Target, a reverse transcriptase RNase H-like domain-containing protein: MSSPVLIAPDFEKQFKLAVDASDNGIGAVLLQADEHGVDHPVCYYSKKFDKHQKNYSTIEKETLALILGLQHFDVYLGTTSFPITVYTDHNPLTFLSKMKNKNQRLMRWSLFLQSYNVDIKHIKGEDNVVPDSLSRI

Starting design, a 66-residue minibinder: NEEEIRRNERTLRRMRRRIIRMVNRMLEYPGSQISEAYFEAMRRLVEAYRALRARVERMKRELAAQ

Backbone model:
């Protein structure tokens, strides 16, 4: 399998972000489409969970993947005027809207996400290959 | 005008840096260790940030229409 070719970021175009979590960590890839609509990676990110995060529920780990991905790529995503398309196999906005009053961590994650204009697109885990692989490193 | 837009964009960048610092602190501590005052400061900052960003976007659209 050949390594994907990274592209330079174009701040005049929409960014997309794909995220996933495993039991041990998160993976994220920042993407932009070319003139043919084909997504290309701009940058990769992975991070292992600490001992407390490893005990989070599956949906909390998936939500943390989005939080950490947005935080890491904030230099690209924090000031864009475009919606950020987010690919994930769970919808963290639905989860957080239902569960934010259960604990302050979830309320704070919800507040952070409100500082971004995100558009969540559901993708099956089997189709979210690159972030899944990065989450297992 | 263009100068006001630039000034407000500098403010947005400062607000963004503070939001990121507050998120980093949130990620370092369990939620129970972060005070209600800290949470409310973050809420107010995010709300102010969103409002200013919307105002700057409107100003840019108005300038482009001239």
């Amino acid at each position: 399998m050949s390594s994907p070719v990274l592209i330079a970021p174009d701040f005049e175009k929409q960014f997309k972000l794909a995220v996933d979590a495993s039991d041990n960590g998160i993976g994220a890839v920042l993407l932009q489409a070319d003139e043919h609509g084909v997504d290309h990676p701009v940058c990769y990110y992975s991070k292992k969970f600490d001992k407390h995060q490893k005990n989070y529920s599956t949906i909390e780990k998936e939500t943390l993947a989005l939080i950490l991905g947005l935080q890491h790529f904030d230099v690209y995503l924090g000031t864009t005027s475009f919606p950020i398309t987010v690919y994930t196999d769970h919808n963290p906005l639905t989860f957080l809207s239902k569960m934010k009053n259960k604990n302050q961590r979830l309320m704070r994650w919800s507040l952070f996400l409100q500082s971004y204009n995100v558009d969540i697109k559901h993708i099956k885990g089997e189709d979210n290959v690159v972030p899944d692989s990065l989450s297992r490193i | 005008n263009e100068e006001e837009i630039r000034r407000n964009e500098r403010t947005l960048r400062r607000m963004r840096r503070r939001i990121i610092r507050m998120v980093n602190r949130m990620l370092e501590y369990p939620g129970s260790q972060i005070s209600e005052a800290y949470f409310e400061a973050m809420r107010r900052l995010v709300e102010a940030y969103r409002a200013l960003r919307a105002r700057v976007e409107r100003m840019k659209r108005e300038l482009a229409a001239q």

The site on the target is mostly helical. One stretch presents Arg108, Trp109, Leu111, Phe112, Gln114 and Ser115, another presents Leu64, Ile67, Gln71, Asp74 and Gly78, and loops contribute Tyr56, Thr80, Ser81 and Tyr116. The binder meets this surface with two helices and their connecting loop. All structures and binding effects described here are computed estimates that have not been tested experimentally. Each variant is built on and compared with the current lead, initially the starting design.

The predicted effect of swapping leucine 27 to asparagine and isoleucine 34 to tryptophan is a reduction in binding. Leu27, on the first helix, lies loosely against a largely nonpolar target patch around Leu64 and Trp109, while Ile34, in the loop, engages target Arg108. The variant cannot be placed reliably on the target, so contacts cannot show which swap is responsible.

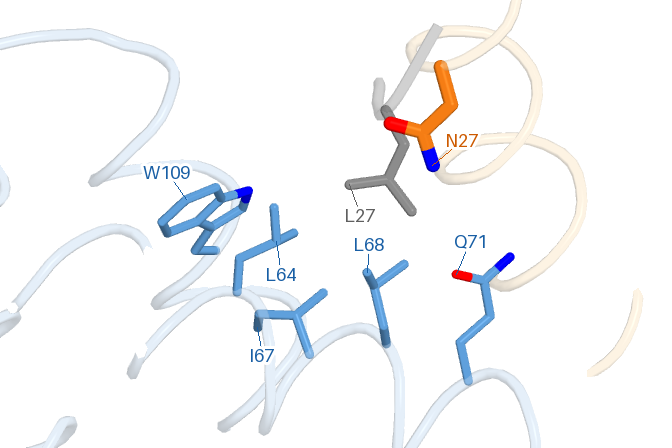
Leucine 27 to asparagine, overlaid on the earlier pose, with the old side chain gray, the new one orange and target residues including Leu64, Ile67 and Trp109 blue. Dashes in these pictures mark polar contacts in a single prediction; the text counts only contacts that most of the models share.

Changing asparagine 24 to tyrosine is not expected to alter affinity appreciably. This first-helix position trades a hydrogen bond to target Gln71 for packing against the same residue, apparently an even exchange. Asn24 is retained.

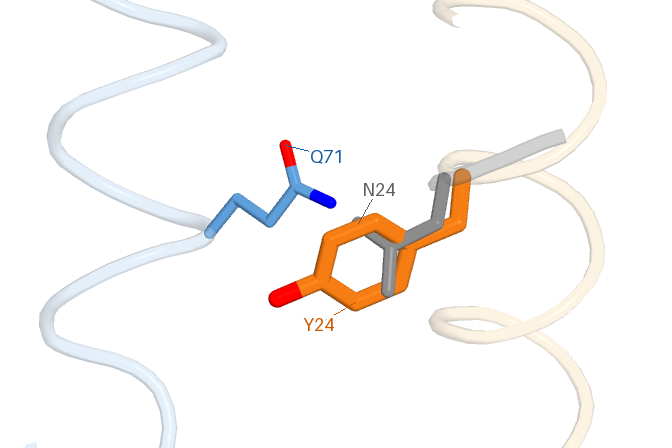
Asparagine 24 to tyrosine, beside target Gln71.

The variant combining isoleucine 20 to phenylalanine with phenylalanine 39 to valine is predicted to be far better able to bind, and becomes the current lead. On the first helix, Phe20 keeps the contacts with target Asp74 and Phe112 and also reaches Gln71. On the second, Val39 stays against target Arg108 but gives up Met107 and Leu111. The ring may fill its space better at position 20, or the smaller residue may ease crowding at 39, but neither swap is made alone here.

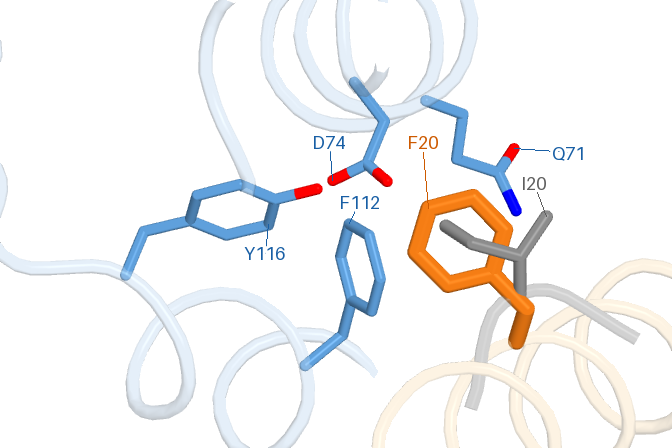
Isoleucine 20 to phenylalanine, among target Gln71, Asp74, Phe112 and Tyr116.

Relative to the current lead, leucine 27 to isoleucine is predicted to bind better, and it is carried forward. Leucine rests on target Ile67 and Trp109, whereas isoleucine rests on Leu64 and Trp109 and forms a backbone hydrogen bond to target Tyr56. Branching closer to the backbone may seat this part of the helix more favorably while preserving its nonpolar character.

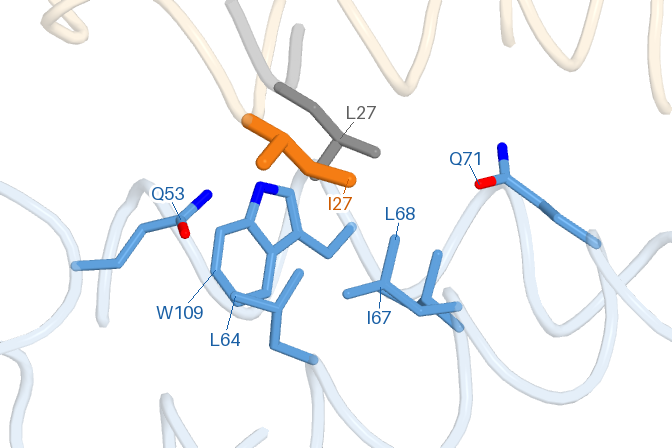
Leucine 27 to isoleucine, near target Leu64, Ile67 and Trp109.

Should arginine 16 be swapped to tyrosine and glutamate 36 to glutamine, recognition of the target is expected to deteriorate sharply. Salt bridges disappear on both helices, between Arg16 and target Asp74 and between Glu36 and target Arg108. Tyr16 instead lies against target Asp74, Phe112 and Tyr116, hydrogen bonding to the last, while Gln36 finds no lasting partner. Lost charge pairing or a poorly accommodated ring could each contribute.

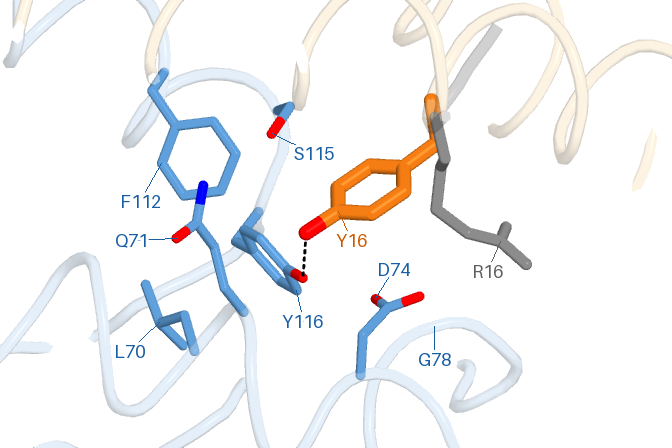
Arginine 16 to tyrosine, with target Asp74, Gly78, Phe112 and Tyr116.

The modeled complex suggests that valine 23 to tryptophan greatly loosens binding. Val23, on the first helix, contacts only target Phe112. The indole also reaches target Ile67, Arg108 and Trp109 and hydrogen bonds to Gln71, but the binder shifts, its Ile19 leaving target Phe112 and its Asn24 losing the bond to Gln71. The side chain appears too large, gaining its own contacts at its neighbors' expense.

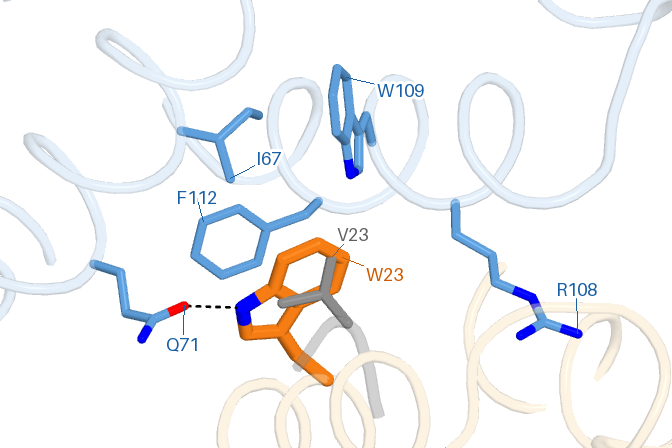
Valine 23 to tryptophan, among target Ile67, Gln71, Arg108, Trp109 and Phe112.

The computed effect of isoleucine 27 to tyrosine together with glutamate 36 to tyrosine is a large reduction in binding. Tyr27 only grazes target Arg108, forfeiting the isoleucine's contacts with Tyr56, Leu64 and Trp109. Tyr36 offers no stable replacement for the salt bridge to Arg108, which also loses binder Gly31 and Val39. The pair seems to disturb both the nonpolar patch and the hold on this arginine.

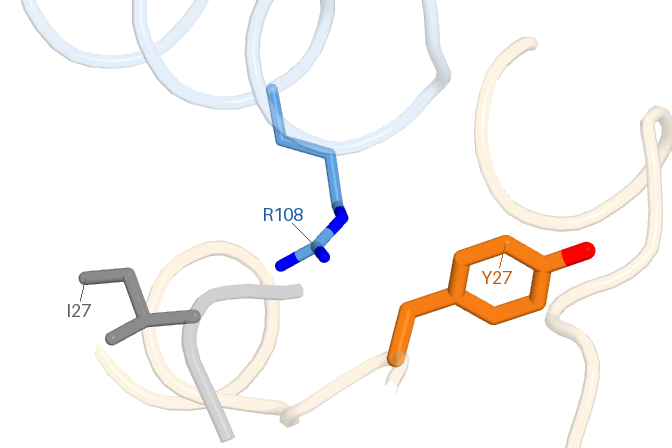
Isoleucine 27 to tyrosine near target Arg108, with the earlier binder overlaid on the new pose.

Swapping isoleucine 19 to leucine and valine 46 to asparagine is predicted to reduce affinity substantially. On the first helix, Leu19 only brushes target Phe112, where isoleucine sits against it. On the second, Asn46 keeps the valine's contacts with target Gln114 and Ser115 and adds hydrogen bonds to the backbone of Leu111 and Ser115, while binder Arg50 loses its bond to the Gln114 backbone. The new bonds may not repay the cost of removing water from an amide, and looser packing at 19 may also matter.

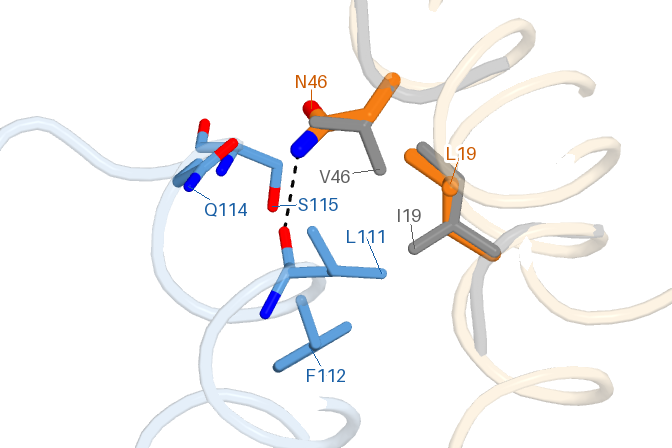
Valine 46 to asparagine and isoleucine 19 to leucine, with target Leu111, Phe112, Gln114 and Ser115.

The variant with arginine 16 to methionine and valine 23 to isoleucine is expected to be better able to bind, and becomes the current lead. Met16 gives up target Asp74 and Gly78 to lie against Tyr116, and Ile23 now spans target Trp109 as well as Phe112. Binder Arg53 and Glu57 gain contacts with target Leu77 and Ser81, respectively. Modest additions of nonpolar packing plausibly help, and the Asp74 salt bridge appears dispensable in this combination.

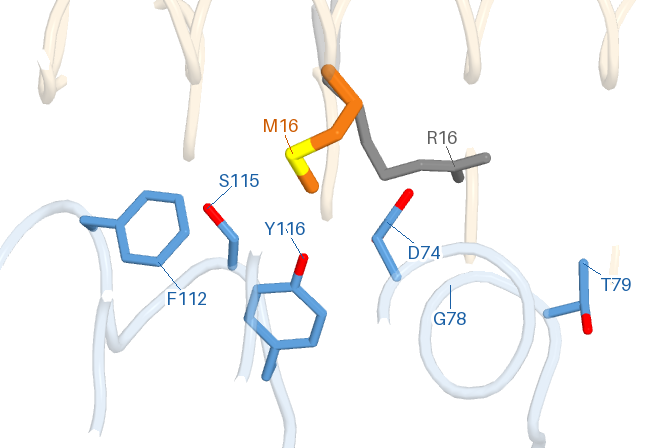
Arginine 16 to methionine, near target Asp74, Gly78 and Tyr116.

Relative to the current lead, phenylalanine 20 to isoleucine with isoleucine 27 to glutamine is predicted to bind worse. Ile20 touches the same target residues as the ring, but Gln27 loses the backbone bond to target Tyr56 and only skims Leu64 and Trp109. The salt bridge from binder Glu36 to target Arg108 also goes. A polar amide facing the nonpolar patch is the likelier cause, although the swaps are not separated.

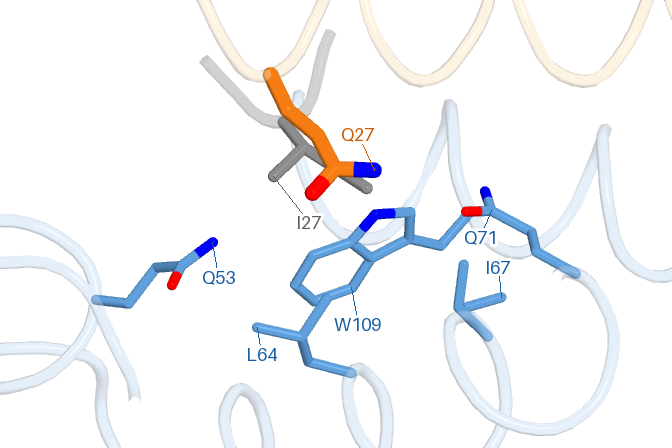
Isoleucine 27 to glutamine, with target Gln53, Leu64, Ile67 and Trp109.

Should arginine 53 be swapped to threonine, modeled recognition continues essentially unaltered. Binder Arg53, on the second helix, hydrogen bonds to the backbone of target Leu77 and Thr80 and touches Gly78, whereas the shorter threonine makes no persistent contact. Those bonds may be worth little more than the bonds to water they replace. The lead keeps arginine.

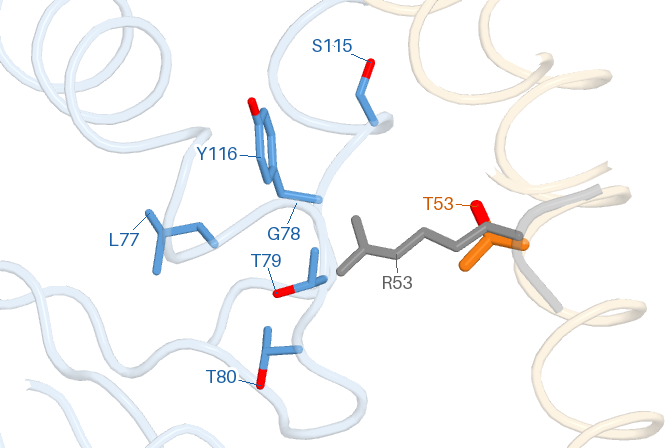
Arginine 53 to threonine, beside target Leu77, Gly78 and Thr80.

The modeled complex suggests that phenylalanine 20 to asparagine with isoleucine 23 to valine makes little difference to binding. Asn20 leaves target Asp74 and Phe112 but hydrogen bonds to Gln71. Val23 withdraws from target Trp109, which gains a hydrogen bond from the backbone of binder Met26. New polar contacts may offset the lost packing, and neither swap is adopted.

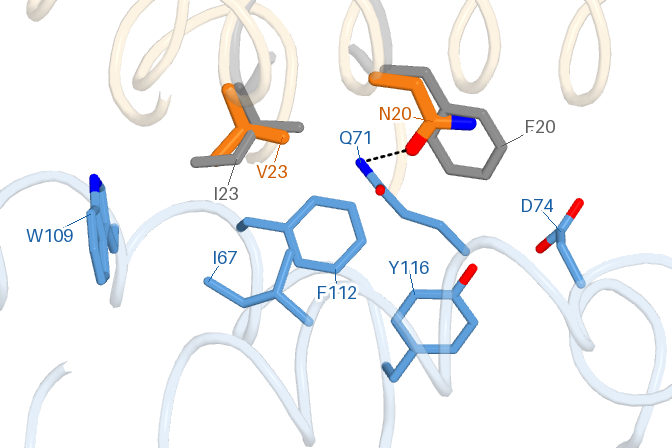
Phenylalanine 20 to asparagine and isoleucine 23 to valine, with target Gln71, Asp74, Trp109 and Phe112.

The predicted effect of valine 39 to tyrosine, judged against the current lead, is a reduction in binding. Tyrosine keeps the contact with target Arg108 and adds Leu111, while binder Glu57 parts from target Ser81. Together with the earlier gain that accompanies removal of phenylalanine here, this suggests that an aromatic ring at 39 hinders seating of the second helix.

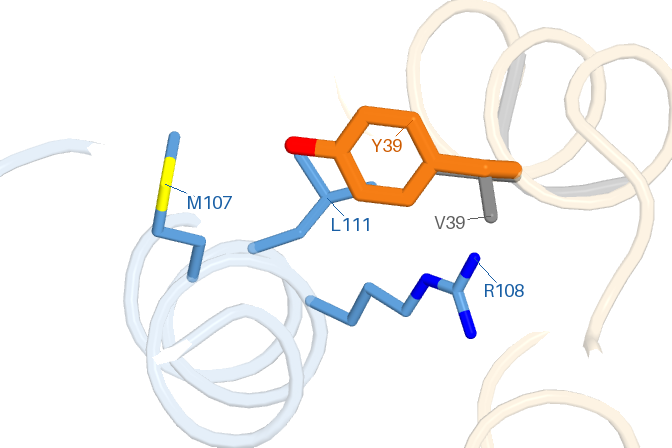
Valine 39 to tyrosine, near target Met107, Arg108 and Leu111.

Changing glutamate 36 to aspartate is expected to leave affinity about the same. The shorter side chain still forms the salt bridge to target Arg108, so the pairing appears to tolerate either length of acid. Glutamate stays in the lead.

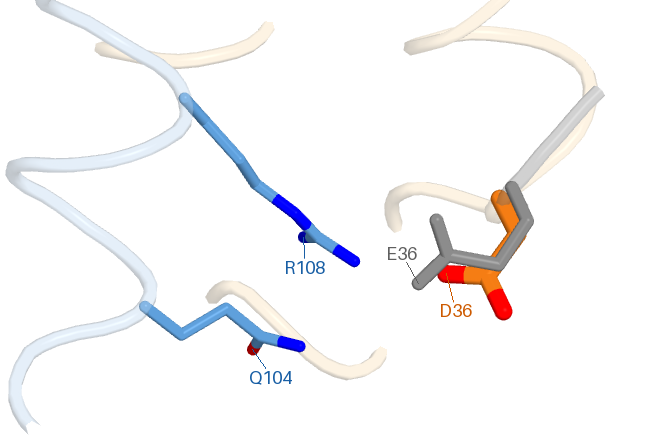
Glutamate 36 to aspartate, with target Gln104 and Arg108.

The phenylalanine 20 to glycine variant is predicted to be about as able to bind as the current lead. Removing the ring eliminates packing against target Asp74 and Phe112 and leaves only a glancing approach to Gln71. The contacts do not explain this tolerance, which cautions against crediting Phe20 alone for the earlier large gain. Phenylalanine is retained.

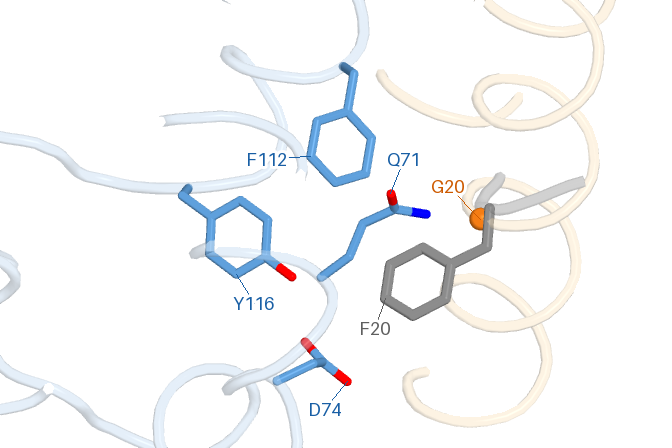
Phenylalanine 20 to glycine, among target Gln71, Asp74, Phe112 and Tyr116.

Relative to the current lead, tyrosine 49 to phenylalanine is computed to bind about equally well. Either ring at this second-helix position lies against target Ser115, suggesting that the hydroxyl adds little. The lead is unchanged.

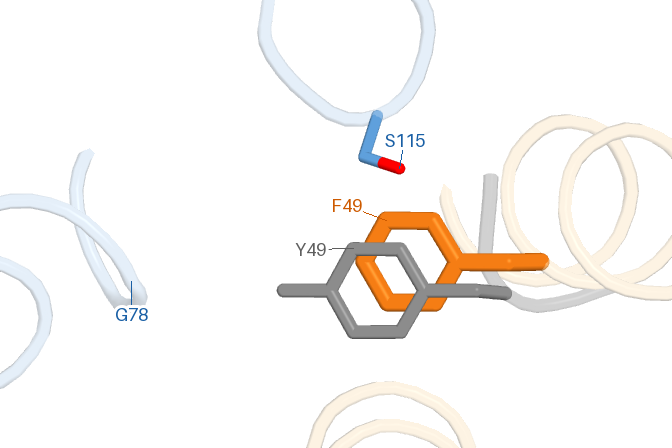
Tyrosine 49 to phenylalanine, beside target Gly78 and Ser115.

Should isoleucine 34 be swapped to histidine, recognition is expected to deteriorate. The backbone of Ile34 hydrogen bonds to target Arg108, but His34 scarcely meets that residue, and the salt bridge from binder Glu36 is lost too. Because the original bond comes from the backbone, the isoleucine side chain probably acts indirectly, by shaping the loop around the arginine.

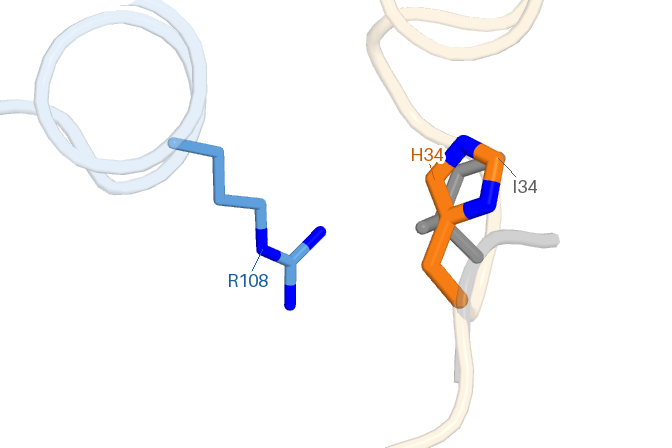
Isoleucine 34 to histidine, next to target Arg108.

The modeled complex suggests that arginine 53 to methionine does not appreciably change binding. Methionine cannot donate the arginine's hydrogen bonds to the target backbone and makes only marginal contact with Gly78 and Thr80. As with threonine, the loss appears inexpensive, and the swap is not carried forward.

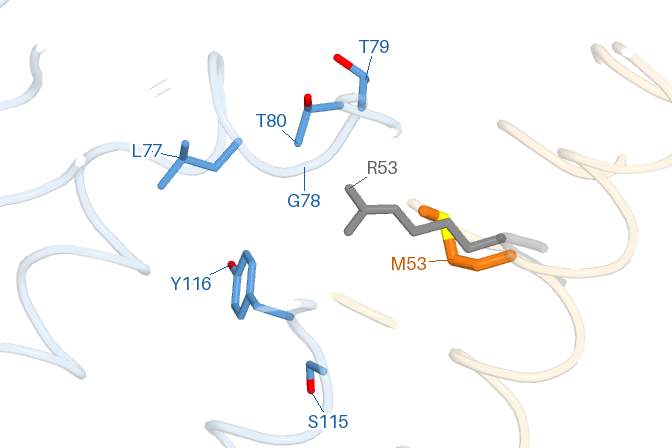
Arginine 53 to methionine, near target Leu77, Gly78 and Thr80.

The predicted effect of methionine 42 to phenylalanine with tyrosine 49 to phenylalanine is a large reduction in binding. Both second-helix positions keep their target partners, Leu111 and Phe112 for residue 42 and Ser115 for residue 49, while binder Arg53 moves its hydrogen bonding from target Leu77 and Thr80 to Ser115. Since the swap at 49 is neutral alone, Phe42 is the probable cause. A rigid ring may fit poorly where flexible methionine can adapt.

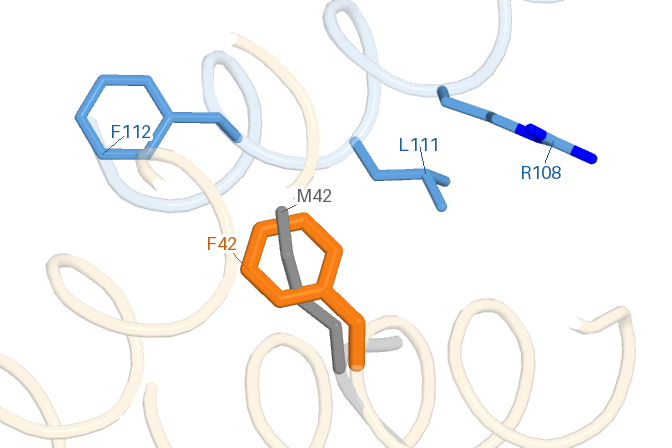
Methionine 42 to phenylalanine, with target Arg108, Leu111 and Phe112.

The best design overall carries arginine 16 to methionine, isoleucine 20 to phenylalanine, valine 23 to isoleucine, leucine 27 to isoleucine and phenylalanine 39 to valine. It is predicted to bind far better than the starting design, and its interface is modeled with confidence.

Final design: NEEEIRRNERTLRRMMRRIFRMINRMIEYPGSQISEAYVEAMRRLVEAYRALRARVERMKRELAAQ

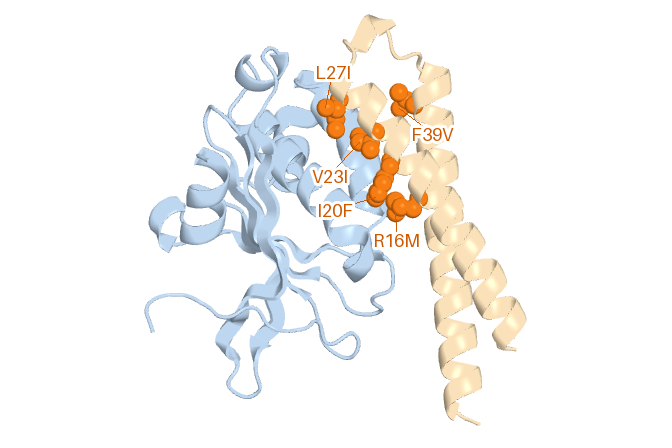
The final complex, with the target pale blue, the binder pale orange and side chains that differ from the start shown as orange spheres.

Against this target, the predictions favor medium-sized nonpolar side chains over the surface formed by Leu64, Trp109, Leu111, Phe112 and Tyr116. On the binder, that means isoleucine at 27, isoleucine or valine at 23 and methionine at 42, with Met16, Ile19 and nearby Val46 supported only by paired swaps. They also favor holding target Arg108 with the loop backbone of binder Gly31 and Ile34, an acid of either length at 36 and a compact valine at 39. Binder positions 20 and 53 are permissive despite their contacts, while 24 accepts tyrosine and 49 accepts phenylalanine.

The predictions disfavor aromatic rings at binder positions 23, 39 and 42, and replacements of Ile34 that loosen the hold on target Arg108. Variants with an amide or tyrosine at 27, or asparagine at 46, also have weaker predicted binding, though each includes a second swap. Side chains that fit without displacing their neighbors appear to suit this site better than those that simply touch more of it.